The target was a RelE/ParE family toxin from a type II toxin-antitoxin system of Eubacteriales. Its binding site combined an exposed strand with the polar face of a neighbouring helix.

Target sequence: MSEREQYRLVISKRAAFQLRNHAVFAARLEERLAQRLMSDFQNAAEALTRMPFQAPYFDSDILPRKVYRKLLFGKRYLMLYKVQGQTIYIEFVADCRQDDTWLLQ

The binder was a 121-residue nanobody (VHH), starting from: QLQLVESGGGLVQAGGSMRLSCAASGTVSIKQMGWHRQAPGKQRELVARIAGTITEYDDSVKGRFTISRDNTKNTVYLQMNSLKVEDTAVYYCAAVTIHPGVDHLIWYIYWGQGTQVTVSS

Predicted complex (target, then binder):
């Protein structure tokens, strides 16, 4: 009997937009890089449904402390997510080498 | 609700072939289907996935495995050729549904019960 994963994923439209923009940029170099990015994101997101607390808290001056966790995926990207009840909210997708201005978008 | 039923697993000798099937039942639209596997002592890993006409394979199975989907029956297949002992695992069918919300997309992942594939030397 099939059942839903213990945690469900909720991906914000902002995070989806950020991910798409990173994929578009990568595709200008090579289409395979965009495909890898999308695959890496999906694999990391699916792993969260099994291990939601695997990543350390993200500390910043903008977001509440001890709420958001930072998960690195691929070679240079991160996602910020929070866990509330049995739901994982993925709120941001960023390039690790950029400053924190993406938090304001 | 969505239910996934796998079939086709079993014992096969190395170099052989096997075909797995997974039928989804329910009324929800399925955006993506795929196969994952879990070998003893390892975590569940992606084998292959298909969304529309786009397929993705783990590097360890490229050229040997083929995923396909019959959308009229909501059934996904995994054709496994040139099987190796390291392909031995429980194979799980997966389906993804995506539901739009006001500011979010809600992502549900459904899993089958798993089917054992054992490759003997």
């Amino acid at each position: 009997m099939s059942e839903r994963e213990q945690y469900r994923l909720v991906i914000s439209k902002r995070a989806a937009f950020q991910l798409r923009n990173h994929a578009v940029f990568a595709a200008r170099l090579e289409e395979r890089l965009a495909q890898r990015l999308m695959s890496d994101f999906q694999n990391a997101a699916e792993a969260l449904t099994r291990m939601p607390f695997q990543a350390p808290y993200f500390d910043s001056d903008i977001l509440p402390r001890k709420v958001y966790r930072k998960l690195l995926f691929g070679k240079r990207y991160l996602m910020l997510y929070k866990v509330q009840g049995q739901t994982i909210y993925i709120e941001f997708v960023a390039d690790c080498r950029q400053d924190d201005t993406w938090l304001l978008q | 609700q969505l239910q996934l039923v796998e079939s086709g697993g079993g014992l096969v000798q190395a170099g052989g072939s096997m075909r797995l099937s997974c039928a989804a039942s329910g009324t929800v639209s399925i955006k993506q289907m795929g196969w994952h596997r879990q070998a003893p002592g390892k975590q569940r890993e992606l084998v292959a996935r298909i969304a529309g006409t786009i397929t993705e394979y783990d590097d360890s199975v490229k050229g040997r495995f083929t995923i396909s989907r019959d959308n009229t029956k909501n059934t996904v297949y995994l054709q496994m050729n040139s099987l190796k002992v390291e392909d031995t695992a429980v194979y799980y069918c997966a389906a993804v549904t995506i539901h739009p919300g006001v500011d979010h997309l809600i992502w549900y992942i459904y899993w089958g019960q798993g089917t054992q594939v054992t490759v003997s030397s």

All structures and binding outcomes here were computed, with no experiment behind them. Numbering is sequential along each chain, with no antibody scheme.

In the starting model, the binder's CDR3 paired backbone to backbone with target L9, I11 and K13, while CDR1 and CDR2 met target S39, Q42, N43 and E46 on the helix. Each mutant of the binder was built on and compared with the current lead, meaning the best design so far.

R49V replaced a CDR2 arginine that hydrogen-bonded to target Q42 and N43 and formed a salt bridge with E46. Predicted affinity fell sharply, and the start remained the lead. No reliable binding pose emerged, plausibly because valine had neither the reach nor the charge for that polar patch.

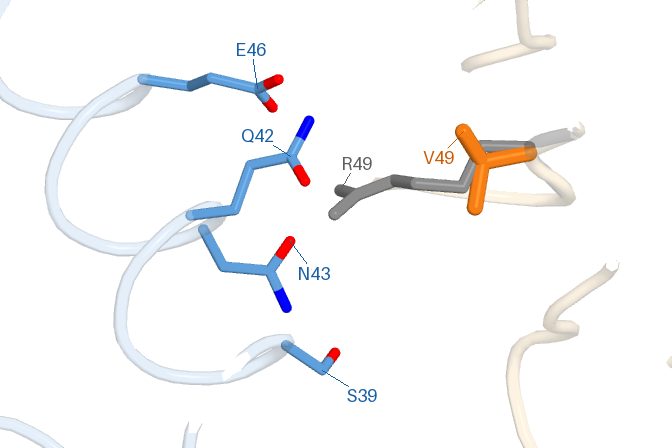
R49V laid onto the earlier pose, with the old side chain gray, the new one orange, and target S39, Q42, N43 and E46 blue. Dashes in these pictures mark polar contacts in a single prediction; the description keeps to bonds found in a majority of the models.

L105I/I109V changed two CDR3 residues: L105 paired with the backbone of target I11, and I109 rested against target E46 and T49. The pair presumably made a superior binder, and it became the current lead. Both positions kept their contacts, and binder W107 now also reached target F41. The loop may have seated better, though neither mutation was tested alone.

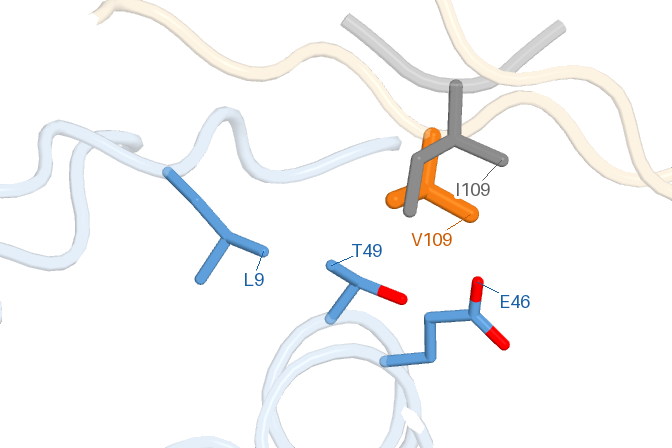
I109V beside target L9, E46 and T49.

Q32N shortened a CDR1 side chain that hydrogen-bonded to target Q42. The modelled result was essentially no change in binding, so Q32 stayed. Asparagine made the same bond, suggesting that either amide could reach.

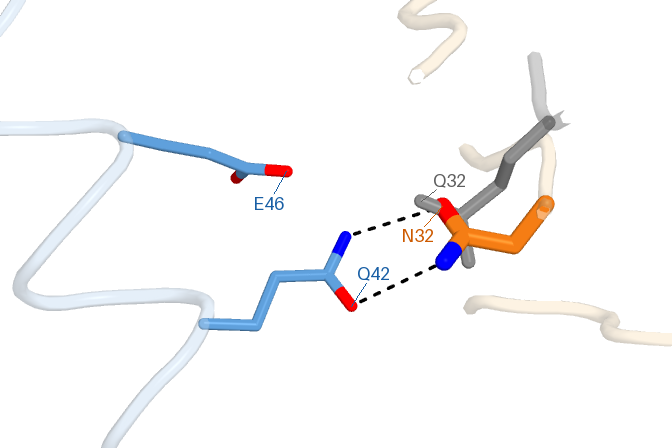
Q32N with target Q42 and E46.

R49N/V109T swapped the arginine at target Q42, N43 and E46, along with the valine against E46 and T49. The predicted call was greatly reduced binding. The complex could not be placed with confidence. Losing the salt bridge was a likely cause, but the more polar threonine could have contributed.

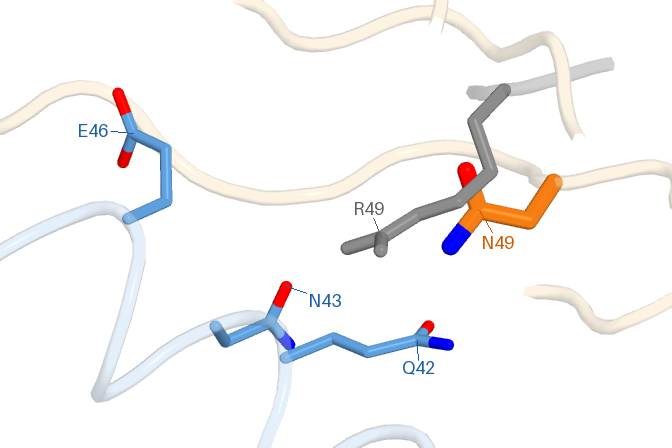
R49N facing target Q42, N43 and E46.

R49Y/W107L changed the same arginine and a tryptophan that lay against target L9, I11, F41 and Q42. This was expected to weaken the complex severely. With no trustworthy pose, the effects could not be traced, although tyrosine lacked the positive charge that had complemented target E46.

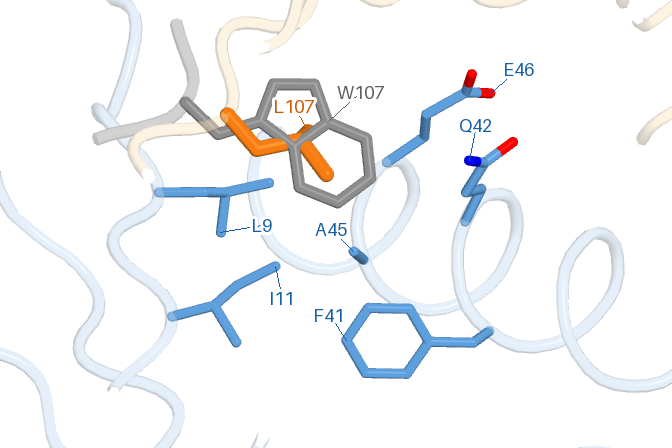
W107L among target L9, I11, F41 and Q42.

R49H/W107I put histidine at that polar helix patch and isoleucine in the tryptophan's place between strand and helix. Predicted affinity dropped steeply. Again there was no dependable pose. Histidine, short and mostly neutral, probably made a poor stand-in for arginine, while isoleucine's share remained unknown.

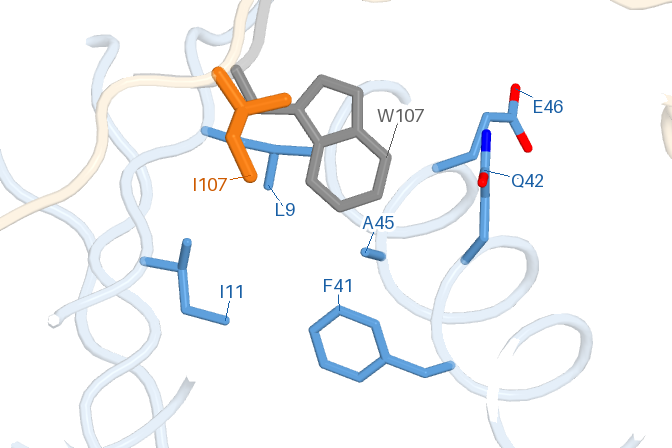
W107I among target L9, I11, F41 and Q42.

Y108R replaced a CDR3 tyrosine that leaned on target R8 and hydrogen-bonded to it. The mutant was presumably inferior to the current lead. The arginine formed a salt bridge with target E5 but sat close to the positive R8, and binder V109 lost its contact with target E46. Repulsion and that loss may have outweighed new packing by nearby residues.

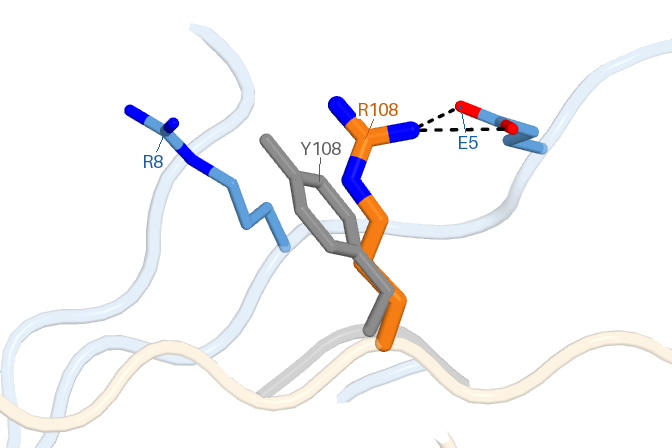
Y108R with target E5 and R8.

S29P/Y108T combined a change at a CDR1 serine that had no lasting target contact with removal of the ring on target R8. The computed result was a loss of binding. P29 made no stable contact and T108 only grazed R8, although binder I106 now packed there. Either the lost tyrosine contacts or a stiffer CDR1 could have been responsible.

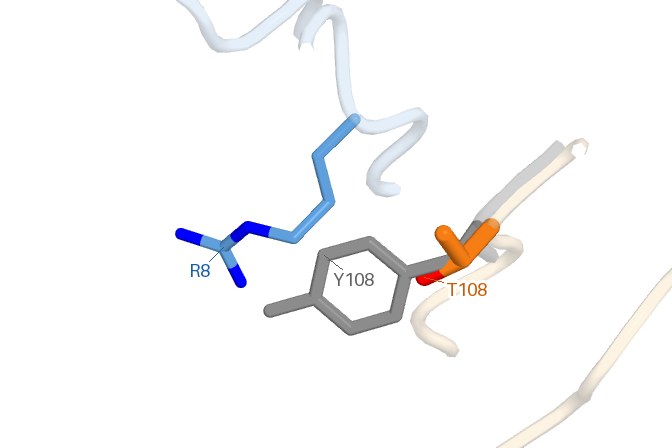
Y108T next to target R8.

H104Q/W107E altered the CDR3 histidine on target V10 and the tryptophan spanning target L9, I11, F41 and Q42. The prediction was reduced binding. Q104 still met V10, and E107 kept L9 and I11 but lost F41 and Q42, while CDR1's hydrogen bonds to the helix rearranged. A charge beside hydrophobic residues was plausibly costly, though it was not tested separately.

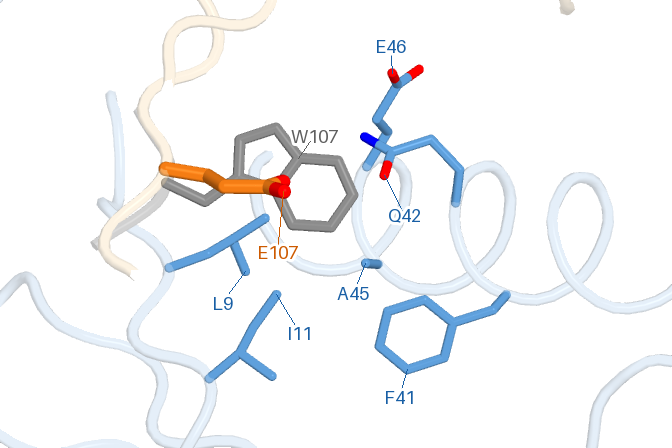
W107E among target L9, I11, F41 and Q42.

W107M exchanged that same tryptophan for a slimmer, flexible hydrophobic residue. It was expected to strengthen the complex and was carried forward. Methionine kept the backbone bond and packing with target L9 but gave up the other contacts, so the contacts alone did not explain the gain. It may have fitted with less strain.

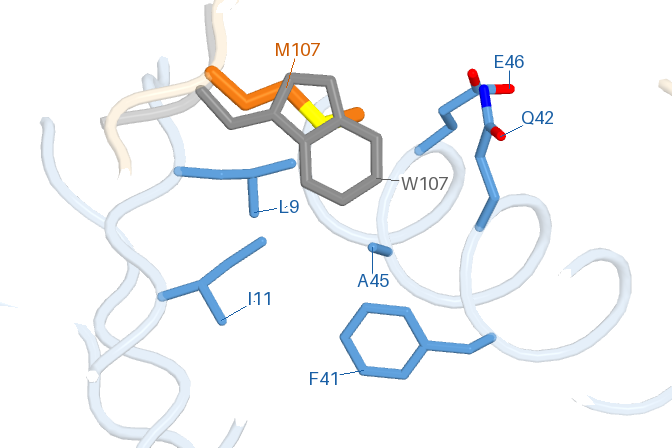
W107M among target L9, I11, F41 and Q42.

I105P/I106N changed the residue paired with target I11 and its neighbour, which only brushed target R8, L9 and V10. Predicted affinity went down by a wide margin, and no convincing pose was found. Proline, having no backbone NH, could have disrupted the strand pairing, though asparagine might also have mattered.

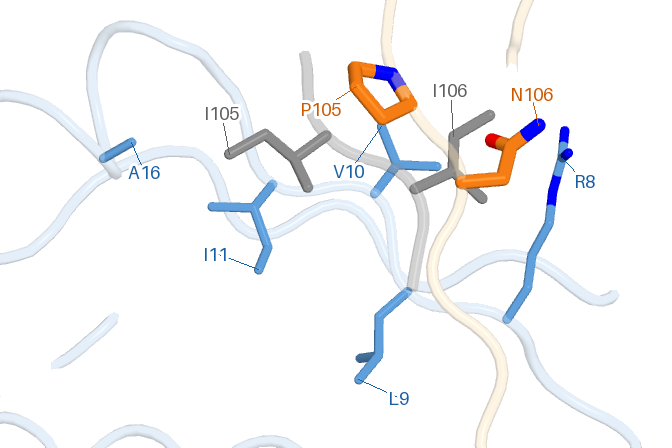
I105P/I106N laid onto the earlier pose, along target R8, L9, V10 and I11.

V102W/Y110Q altered both flanks of the paired CDR3 stretch, where V102 made a backbone hydrogen bond to target K13 and Y110 lay against target R4. The binder was presumably poorer than the current lead. W102 had only a faint contact with K13, as did Q110 with target Q6, so loosening at either flank could have accounted for it.

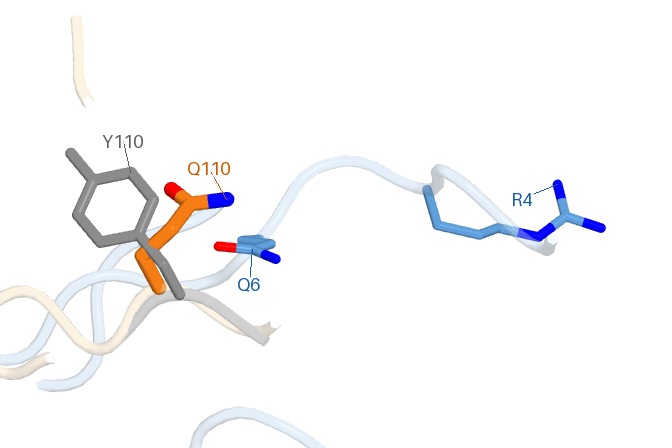
Y110Q near target R4 and Q6.

M107E/V109K introduced charges where methionine touched target L9 and valine touched target E46 and T49. The modelled result was a heavy loss of binding, with no credible pose. Although lysine might in principle have paired with E46, stripping water from the new charges probably cost too much.

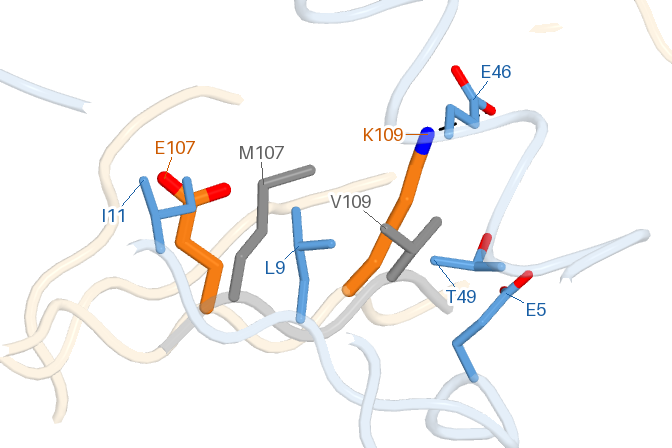
M107E/V109K with target L9, I11, E46 and T49.

G101E/Y108T replaced a CDR3 glycine that skimmed target K13 and the tyrosine, which by now contacted both target R4 and R8. The predicted call was little effect on binding, and the lead was kept. E101 found no regular partner and T108 scarcely reached R8. The tyrosine thus seemed dispensable here, although a different background and partner mutation prevented a clean comparison with S29P/Y108T.

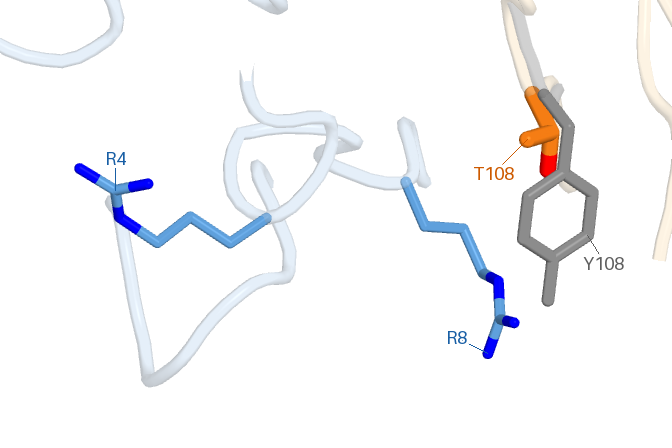
Y108T near target R4 and R8.

K31D/Y108I reversed a CDR1 charge with no persistent target contact and put isoleucine in place of the tyrosine on target R4 and R8. The pair was expected to strengthen the complex and became the current lead. I108 packed against target Q6, and binder V109 gained a backbone hydrogen bond to Q6. That shift was a plausible cause, but D31, still without a steady contact, could have helped electrostatically.

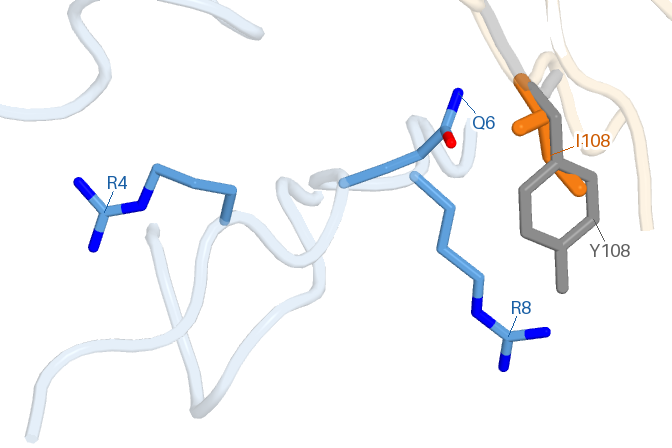
Y108I with target R4, Q6 and R8.

V109L enlarged the valine that bonded to target Q6 through its backbone and sat against E46 and T49. Predicted affinity went down. Leucine kept the packing but lost the Q6 bond, and binder framework residues H36, L46 and W111 lost their respective contacts with target E46, N43 and T49. The extra bulk probably pushed the surfaces apart.

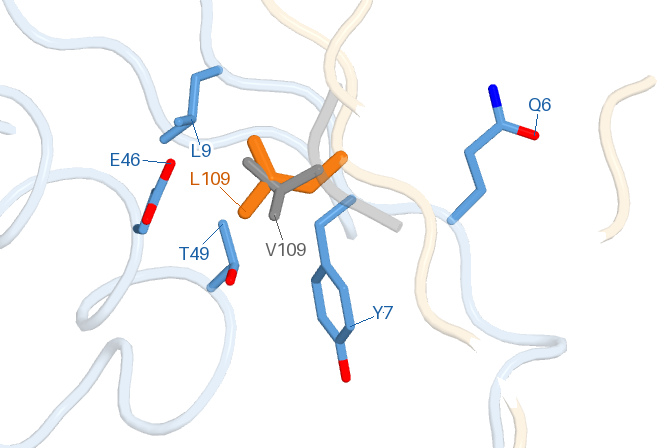
V109L amid target Q6, L9, E46 and T49.

V109Y put an aromatic ring at the same spot by target Q6, E46 and T49. This presumably left the binder inferior to the current lead. Tyrosine reached target L9 and other contacts appeared elsewhere, but binder H36 and R49 lost their bonds to target E46, and binder L46 left target N43. The new contacts apparently did not repay the disturbance at the helix.

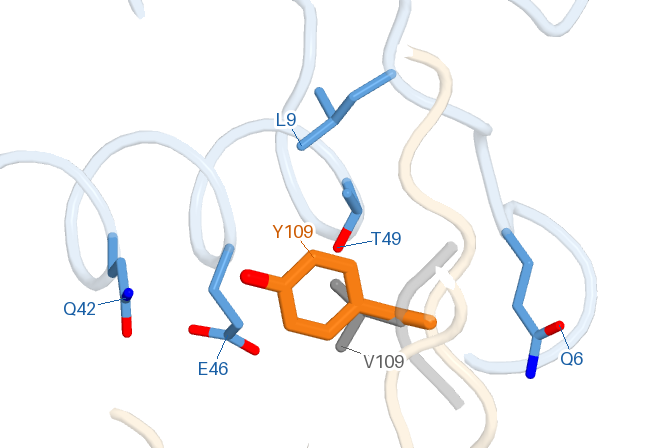
V109Y amid target Q6, L9, E46 and T49.

R49H/I106R removed the arginine at target Q42, N43 and E46 and installed one where isoleucine lightly touched target R8, L9 and V10. The computed result was a large loss of binding. No reliable pose was obtained. This matched the earlier R49 replacements, though repulsion between binder R106 and target R8 was also possible.

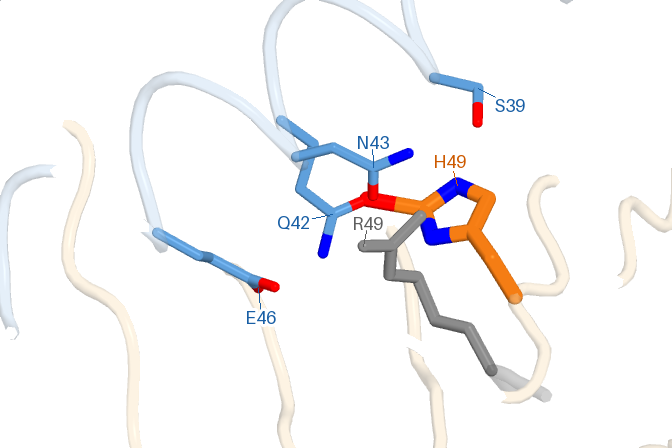
R49H facing target S39, Q42, N43 and E46.

R49K/I108Y kept a positive charge at that helix patch and restored tyrosine where isoleucine met target Q6. The prediction was much weaker binding. K49 hydrogen-bonded to target S39 and N43 but made no salt bridge with E46, Y108 returned to target R8, and several framework contacts disappeared. Charge alone seemed unable to replace arginine's reach and geometry, although the tyrosine may have shared the blame.

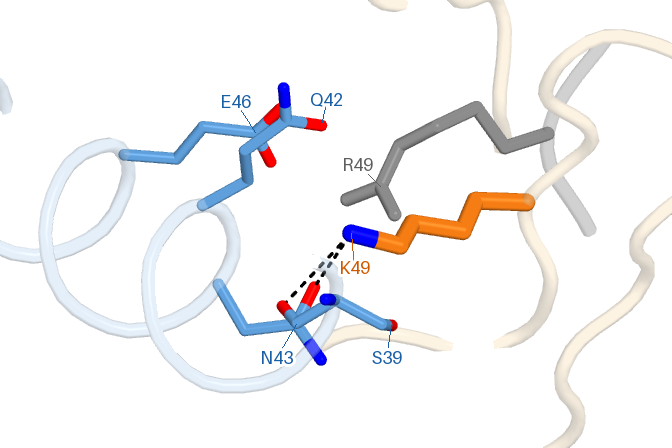
R49K facing target S39, Q42, N43 and E46.

The best design overall carried K31D/L105I/W107M/Y108I/I109V. It had a confidently modelled interface and was predicted to bind far better than the start.

Its sequence: QLQLVESGGGLVQAGGSMRLSCAASGTVSIDQMGWHRQAPGKQRELVARIAGTITEYDDSVKGRFTISRDNTKNTVYLQMNSLKVEDTAVYYCAAVTIHPGVDHIIMIVYWGQGTQVTVSS

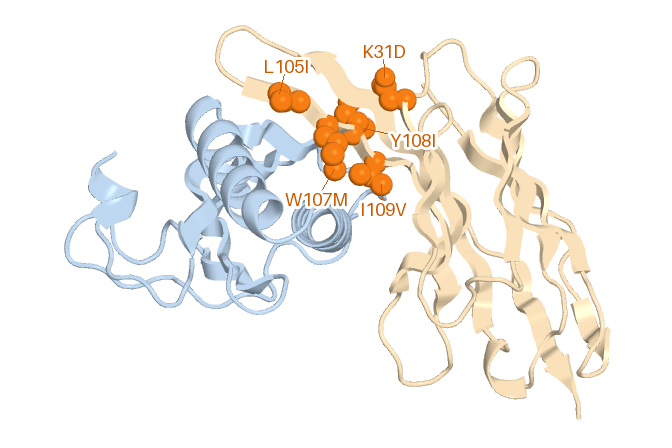
The final complex, with the target pale blue, the binder pale orange, and side chains that differ from the start as orange spheres.

Taken together, the predictions favored a binder that held both strand and helix. Along the strand, binder positions 103, 105 and 107 paired with the backbones of target K13, I11 and L9. Methionine was preferred to tryptophan at 107, and isoleucine was accommodated at 105 and 108, though each arrived with another mutation. Position 109 called for a compact hydrophobic residue, with valine fitting against target E46 and T49 better than leucine or tyrosine.

On the helix, the predictions favored arginine at binder position 49, engaging target Q42, N43 and E46. Every mutant lacking it fared far worse, although only valine was tested alone. Support came from an amide at binder position 32 for target Q42, binder E56 for target S39, and the framework's H36, L46 and W111. The models argued against extra bulk at 109 and a positive charge at 108 beside target R8 and, less certainly because they came in pairs, against proline in the paired strand and charges at 107 or 109.